# Mutating a nanobody against a DUF2288 domain-containing protein

## The starting design and how it sat

The starting design was a 125-residue nanobody (VHH) that met a DUF2288 domain-containing protein from Pseudomonadota with all three CDR loops. Every structure and outcome here was computed, and none was checked by experiment.

Target sequence: MTEPIELMRAKLNTETAKTDWAELRPFFAKGQLIKVDNRLDLVDVAAHIAADDTESVREWMMSGQLVKLDDKTALDWEERKPAIWTVVLAPWILVQERGH

Starting nanobody: QVQLVESGGGSVQAGGSLRLSCAASGSTSRIFSMGWFRQAPGKEREGVAALYVYLGITYYADSVKGRFTVSLDNAKNTVYLQMNSLKPEDTALYYCAATLRLPRGILRPESYAYWGQGTQVTVSA

Here is the predicted structure of the unmutated complex.
Amino acid sequence: MTEPIELMRAKLNTETAKTDWAELRPFFAKGQLIKVDNRLDLVDVAAHIAADDTESVREWMMSGQLVKLDDKTALDWEERKPAIWTVVLAPWILVQERGH
Amino acid sequence: QVQLVESGGGSVQAGGSLRLSCAASGSTSRIFSMGWFRQAPGKEREGVAALYVYLGITYYADSVKGRFTVSLDNAKNTVYLQMNSLKPEDTALYYCAATLRLPRGILRPESYAYWGQGTQVTVSA
Repeated sequence: MTEPIELMRAKLNTETAKTDWAELRPFFAKGQLIKVDNRLDLVDVAAHIAADDTESVREWMMSGQLVKLDDKTALDWEERKPAIWTVVLAPWILVQERGH
Repeated sequence: QVQLVESGGGSVQAGGSLRLSCAASGSTSRIFSMGWFRQAPGKEREGVAALYVYLGITYYADSVKGRFTVSLDNAKNTVYLQMNSLKPEDTALYYCAATLRLPRGILRPESYAYWGQGTQVTVSA
């Protein structure tokens, strides 16, 4: 169980991409972006999702650490155009602004 | 344990609209996702529309995008399917489904453990 998560984390670390907001904007319009709280490790979150860890994902969603990207953040990113880290686990598109 | 009760099925002419409702009871706070599935005669059950309860993010089969809308009323533990611009091809028995687990595919029937008895939707030409 722990081994599948650790292997998944290693794979996902190599697949995490730095993405400009312009590339993400169409997916925001479709309501498909999930913002990951800055207190969480994006790769770790993605690994737990890929490993079907329902309870960890439930807890993150209930505590607001995984949320649908809201209009306020989208407007902020549109204006500031920051670098955004992205992991795609279809149909999920996880996004996080690191270092802010 | 979750119980699901569908309502709102019926007959309508092509181009018409129907609204399906599914009331959930039991361990509803643990529901991870809910969705609507359908089965036409001679066909396999297929996903129509679903949502993650905690996030409110929705997903649709390509055949219904732009015509159907799934939504959730958390206060009533009720999920709805608004079906507009109905076509004869939409004729099927419609089922509400729920799962307490992270689904491997939110529109895959295999991801869901709890099912209602179904409500018939018939769309005539």

Residues are numbered sequentially along each chain, without an antibody numbering scheme. They belong to the nanobody unless marked as the target's.

CDR1 lay against a target helix, where F32 packed on target T54, V57, R58 and M61, and R30 formed a salt bridge with target E55. CDR2 stretched from that helix to neighboring strands and loops, touching target I34, M61, M62, V67, K68, P91 and W92. In CDR3, L102 nestled among target I49, D52, T54, V57 and W92, while R104 paired with target D52.

Each variant was built on the best design so far, called the working design, and compared with it.

## R104I

R104I came out far behind the starting design in the prediction. In CDR3, R104 had packed against target D52 and formed a salt bridge with it. Isoleucine is shorter and uncharged, so it probably left that carboxylate without a partner. The variant had no reliable pose from which to read new contacts.

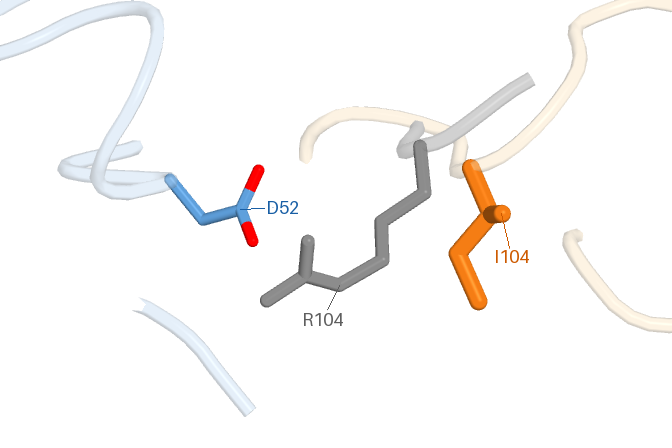
R104I beside target D52, with the old side chain in gray, the new one in orange and target residues in blue. Here and below, any dashes link polar atoms that lie close in one sampled model; the text goes by what most predictions agree on, which may be fewer bonds.

## R101Q and R104W

Together, R101Q and R104W scored far below the working design. R101 in CDR3 had only grazed target T54, whereas R104 held the salt bridge to target D52. Tryptophan offers a broad surface but no positive charge, making it the likelier culprit, though the two mutations were not separated and the complex could not be placed with confidence.

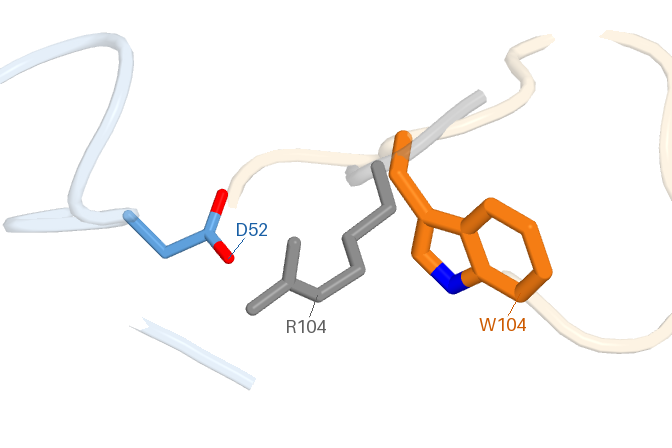
R104W near target D52.

## S29F and F32S

The CDR1 pair S29F and F32S also fell far behind in the prediction. S29 had made no lasting contact, while F32 covered target T54, V57, R58 and M61. No dependable pose emerged. Serine is too small to cover that stretch of helix, and a ring three positions away presumably could not stand in for the lost one.

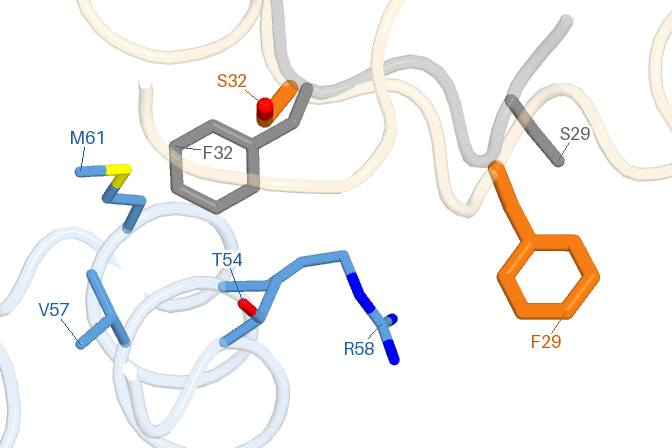
F32S and S29F with target T54, V57, R58 and M61.

## L55Q and L102N

With L55Q and L102N, the variant scored far below the working design and its placement became uncertain. L55 in CDR2 had rested on target I34, M61 and V67, and L102 in CDR3 on a patch including target I49, V57 and W92. Amides are costly to bury without hydrogen-bond partners, so either mutation could have suited these greasy surfaces poorly.

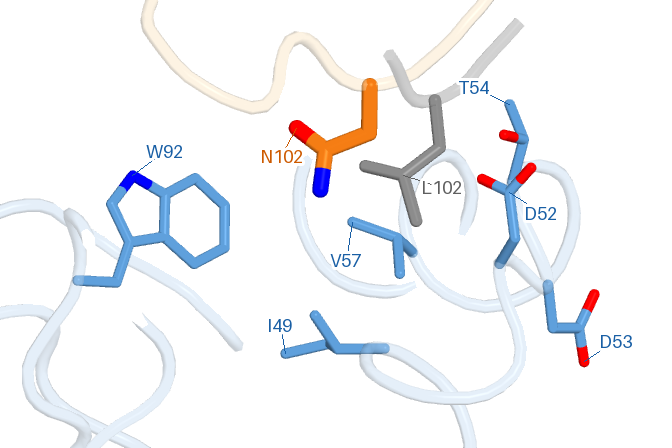
L102N among target I49, D52, T54, V57 and W92.

## Y54R and R104N

The prediction put Y54R with R104N far behind, without a trustworthy pose. Y54 in CDR2 had hydrogen-bonded to target R58 and packed on it and on target M61 and M62. Arginine there would bring one positive charge up to another, while asparagine at 104 could not keep the salt bridge to target D52. Either could explain the result.

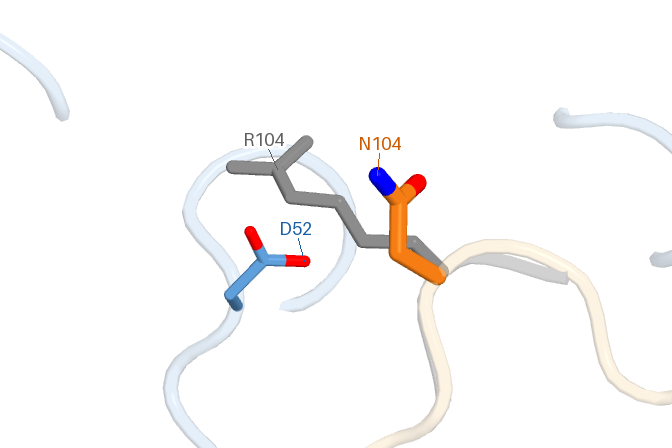
R104N near target D52, with the variant laid onto the earlier design's pose.

## R101L and L102R

R101L and L102R, which swapped two CDR3 neighbors, scored far below the working design. The composition was unchanged, but leucine moved to a position that scarcely reached target T54, and arginine took over the contact site around target I49, V57 and W92. No reliable pose resulted, plausibly because a long, charged side chain fit that site badly despite the nearby target D52.

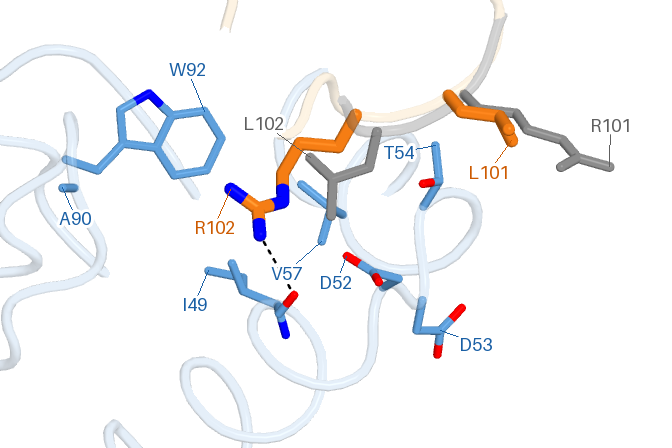
L102R and R101L with target I49, D52, T54, V57 and W92.

## R104A

On its own, R104A came out far behind in the prediction and gave no convincing pose. Alanine removed the reach and charge that had engaged target D52 while adding no bulk. This suggested that the trouble at 104 lay in losing arginine, more than in crowding by its replacements.

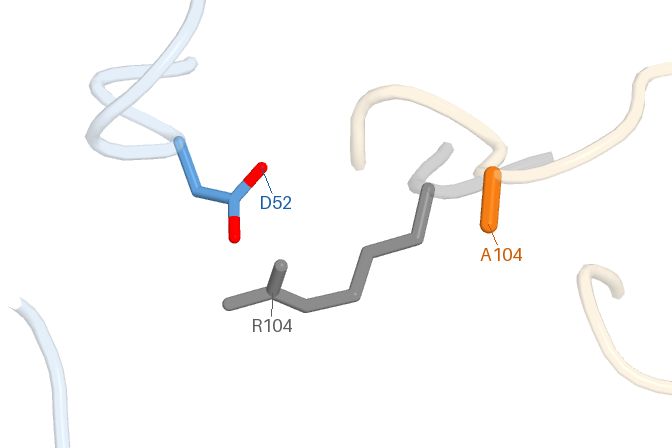
R104A beside target D52.

## I57V

I57V scored far below the working design. I57 in CDR2 had packed on target I34 and K68, and valine is just one carbon smaller. The variant could not be positioned confidently. Looser packing may have contributed, but the contacts did not explain so large a drop.

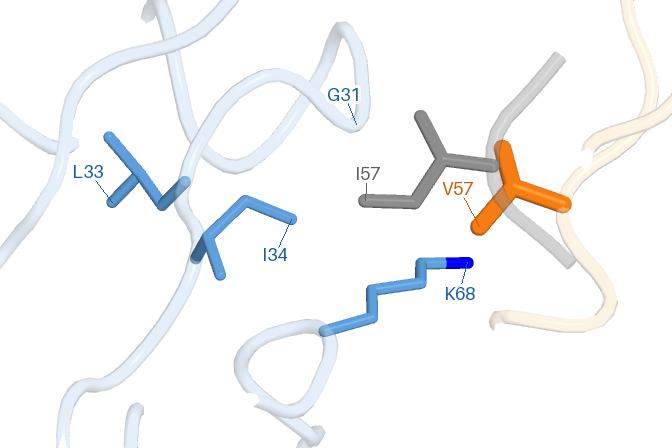
I57V near target I34 and K68.

## Y52V and L55Y

Combining Y52V and L55Y in CDR2 left the variant far behind in the prediction, with no settled pose. Y52 had packed on target W92 and hydrogen-bonded to it, and L55 had fitted against target I34, M61 and V67. Valine could not make that bond, and tyrosine may have been too bulky at 55. This pair alone could not distinguish the two effects.

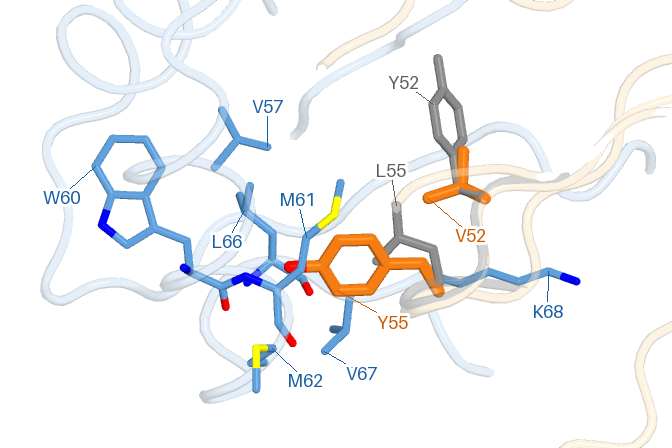
L55Y and Y52V near target M61, V67 and K68, with the variant laid onto the earlier design's pose.

## Y52V and Y54W

Y52V with Y54W came out ahead in the prediction and became the working design. V52 gave up tyrosine's hydrogen bond to target W92, but still packed on that residue and now touched target M61. W54 lost the hydrogen bond to target R58 while keeping the packing on target R58, M61 and M62.

Elsewhere, F32 left target R58 and reached target W92, P103 also met target W92, and Y59 gained target Q32. Nonpolar packing seemed to have more than repaid two lost hydrogen bonds. Since valine was tolerated here, L55Y became the stronger suspect in the previous variant.

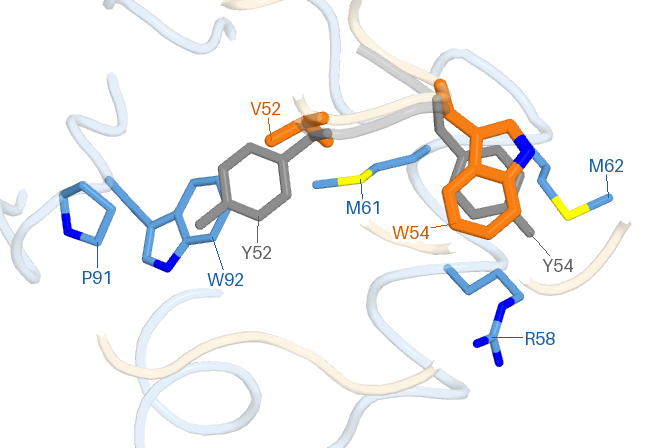
Y54W and Y52V with target R58, M61, M62, P91 and W92.

## V52Y

The reversion V52Y scored far below the new working design. It replaced the compact contact with target M61 and W92, and no credible pose remained. Because this variant amounted to the starting design plus Y54W, tryptophan alone could not account for the earlier gain. Perhaps two large rings at 52 and 54 crowded each other around target M61.

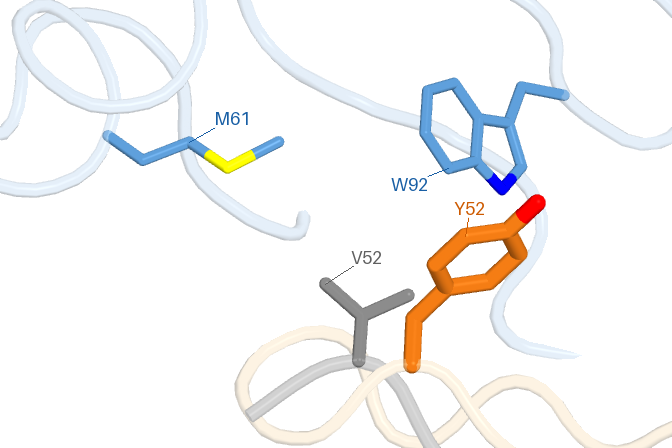
V52Y beside target M61 and W92.

## V52Y and L100R

Pairing V52Y with L100R likewise came out far behind in the prediction, with the pose unresolved. V52 had packed on target M61 and W92, and L100 in CDR3 had made a backbone hydrogen bond to target R58. Arginine at 100 might repel that target residue, but V52Y was already enough for a large drop, so little could be learned about L100R.

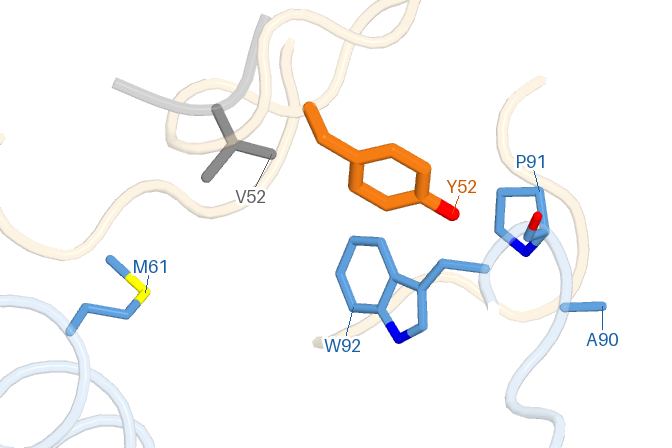
V52Y with target M61, A90, P91 and W92.

## R30K and P103K

R30K and P103K together scored above the working design and were carried forward. In CDR1, K30 kept the backbone hydrogen bond to target R58, but lost arginine's packing on it, its close like-charge approach and the salt bridge to target E55. In CDR3, K103 made no steady contact where proline had touched target W92.

The neighboring R104 traded its salt bridge with target D52 for packing on target I49 and L89 and a hydrogen bond to the backbone of target A90. Meanwhile V52 lost target W92, and Y59 lost target Q32. Removing proline may have freed CDR3 to settle differently, although neither mutation was tested alone.

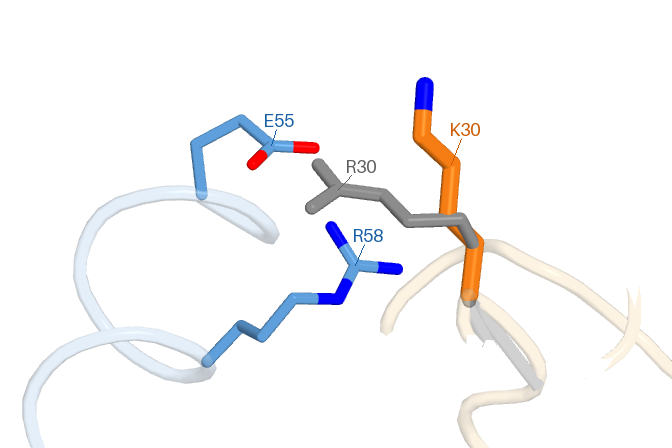
R30K near target E55 and R58.

## R101Q

R101Q came out about level in the prediction and was not kept. Glutamine brushed target T54 just as arginine had, so the charge at this CDR3 position appeared to matter little. That supported suspecting R104W in the earlier pair, though the background had since changed.

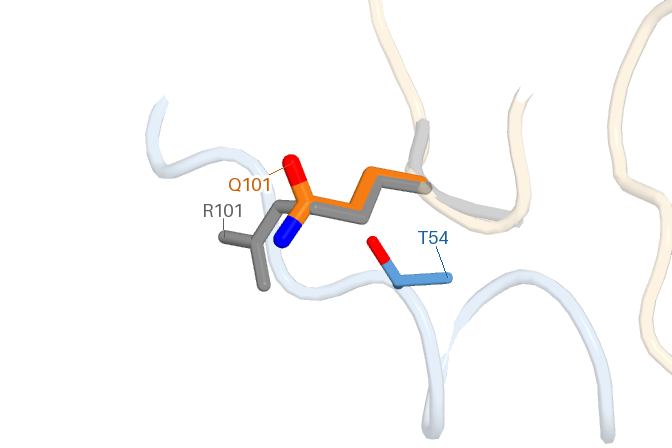
R101Q beside target T54.

## R104I in the design carrying K30 and K103

Here R104I scored far below the working design. Arginine had packed on target I49 and L89 and bonded to the backbone of target A90, whereas isoleucine only skimmed target P91. L102 gained a backbone hydrogen bond to target D52 and I106 reached target P91, but F32 lost target T54 and V57, and V52 lost target M61.

Arginine therefore mattered even without its salt bridge. Its long side chain and hydrogen-bonding tip probably helped seat the other loops as well.

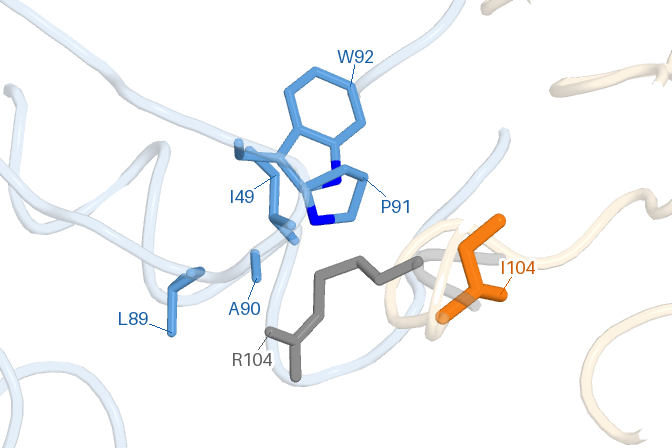
R104I with target I49, L89, A90, P91 and W92.

## Y59F and L100I

Y59F with L100I landed far behind in the prediction. In CDR2, F59 packed on target P91 as tyrosine had, and in CDR3, I100 retained leucine's backbone hydrogen bond to target R58. One mutation removed a hydroxyl and the other moved a branch closer to the backbone, but the unchanged contacts offered no explanation.

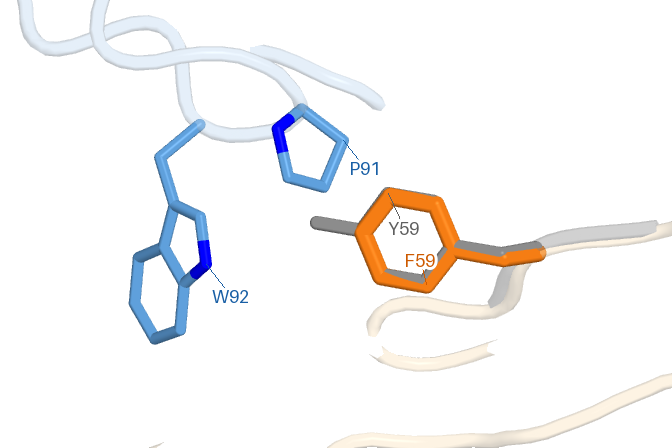
Y59F near target P91 and W92.

## I57R and R101Q

The variant carrying I57R and R101Q scored far below the working design and lacked a dependable pose. R101Q, at the fringe near target T54, had been neutral on this same background, which pointed to I57R. Isoleucine had packed on target I34 and K68, and arginine would replace that nonpolar contact with a positive charge beside the lysine.

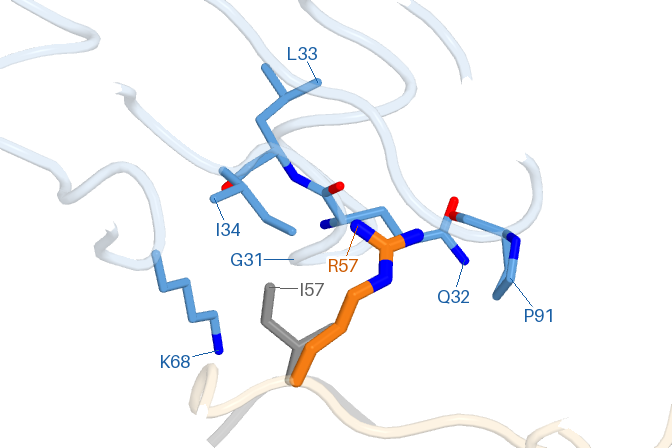
I57R near target I34 and K68, with the variant laid onto the earlier design's pose.

## W54M

W54M came out ahead in the prediction and was adopted. Tryptophan had packed on target R58, M61 and M62, while methionine touched only the two methionines. A flexible, nonpolar side chain may have fitted them more comfortably than a rigid ring, and side-chain contact with target R58 was evidently dispensable here.

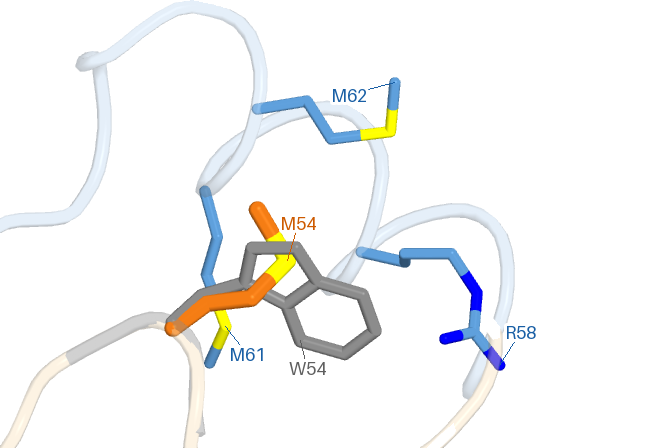
W54M with target R58, M61 and M62.

## The final design

The best design carried R30K, Y52V, Y54M and P103K relative to the start. It scored far above the starting design, and its interface was predicted with confidence.

Final nanobody: QVQLVESGGGSVQAGGSLRLSCAASGSTSKIFSMGWFRQAPGKEREGVAALVVMLGITYYADSVKGRFTVSLDNAKNTVYLQMNSLKPEDTALYYCAATLRLKRGILRPESYAYWGQGTQVTVSA

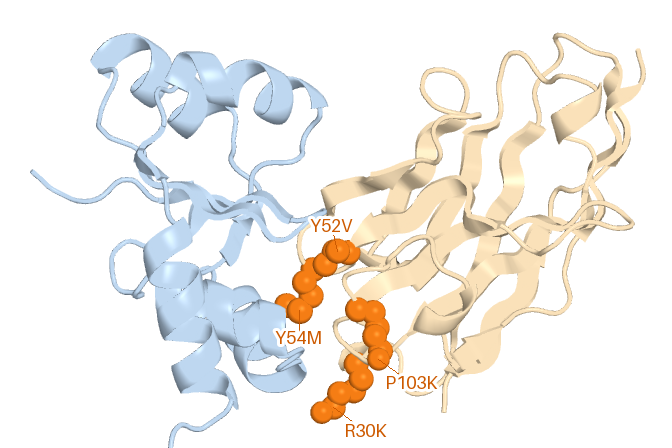
The whole final complex, with the target in pale blue, the nanobody in pale orange and the side chains that differ from the start as orange spheres.

## What this target wants from a binder

The predictions favored nonpolar coverage of the target's helical face and adjoining strands. F32 covered target T54, V57, M61 and W92, and L102 sat among target I49, V57 and W92. Around target M61 and M62, the preferred combination was a compact V52 with a flexible M54, while L55 and I57 extended the packing to target I34, V67 and K68. The support for F32, L55 and L102 came from their contacts and from paired mutations only.

Among polar contacts, the predictions favored a long, hydrogen-bonding arginine at 104, which finally lay on target I49 and L89 and reached the backbone of target A90. Backbone hydrogen bonds from K30 and L100 to target R58, and from L102 to target T54, completed the interface. The original salt bridges were not required, and position 101 tolerated glutamine.

The predictions argued against replacing R104, putting polar or charged side chains on the nonpolar patches, and pairing Y52 with W54. Even conservative changes called for caution, since I57V alone and Y59F with L100I both scored far lower.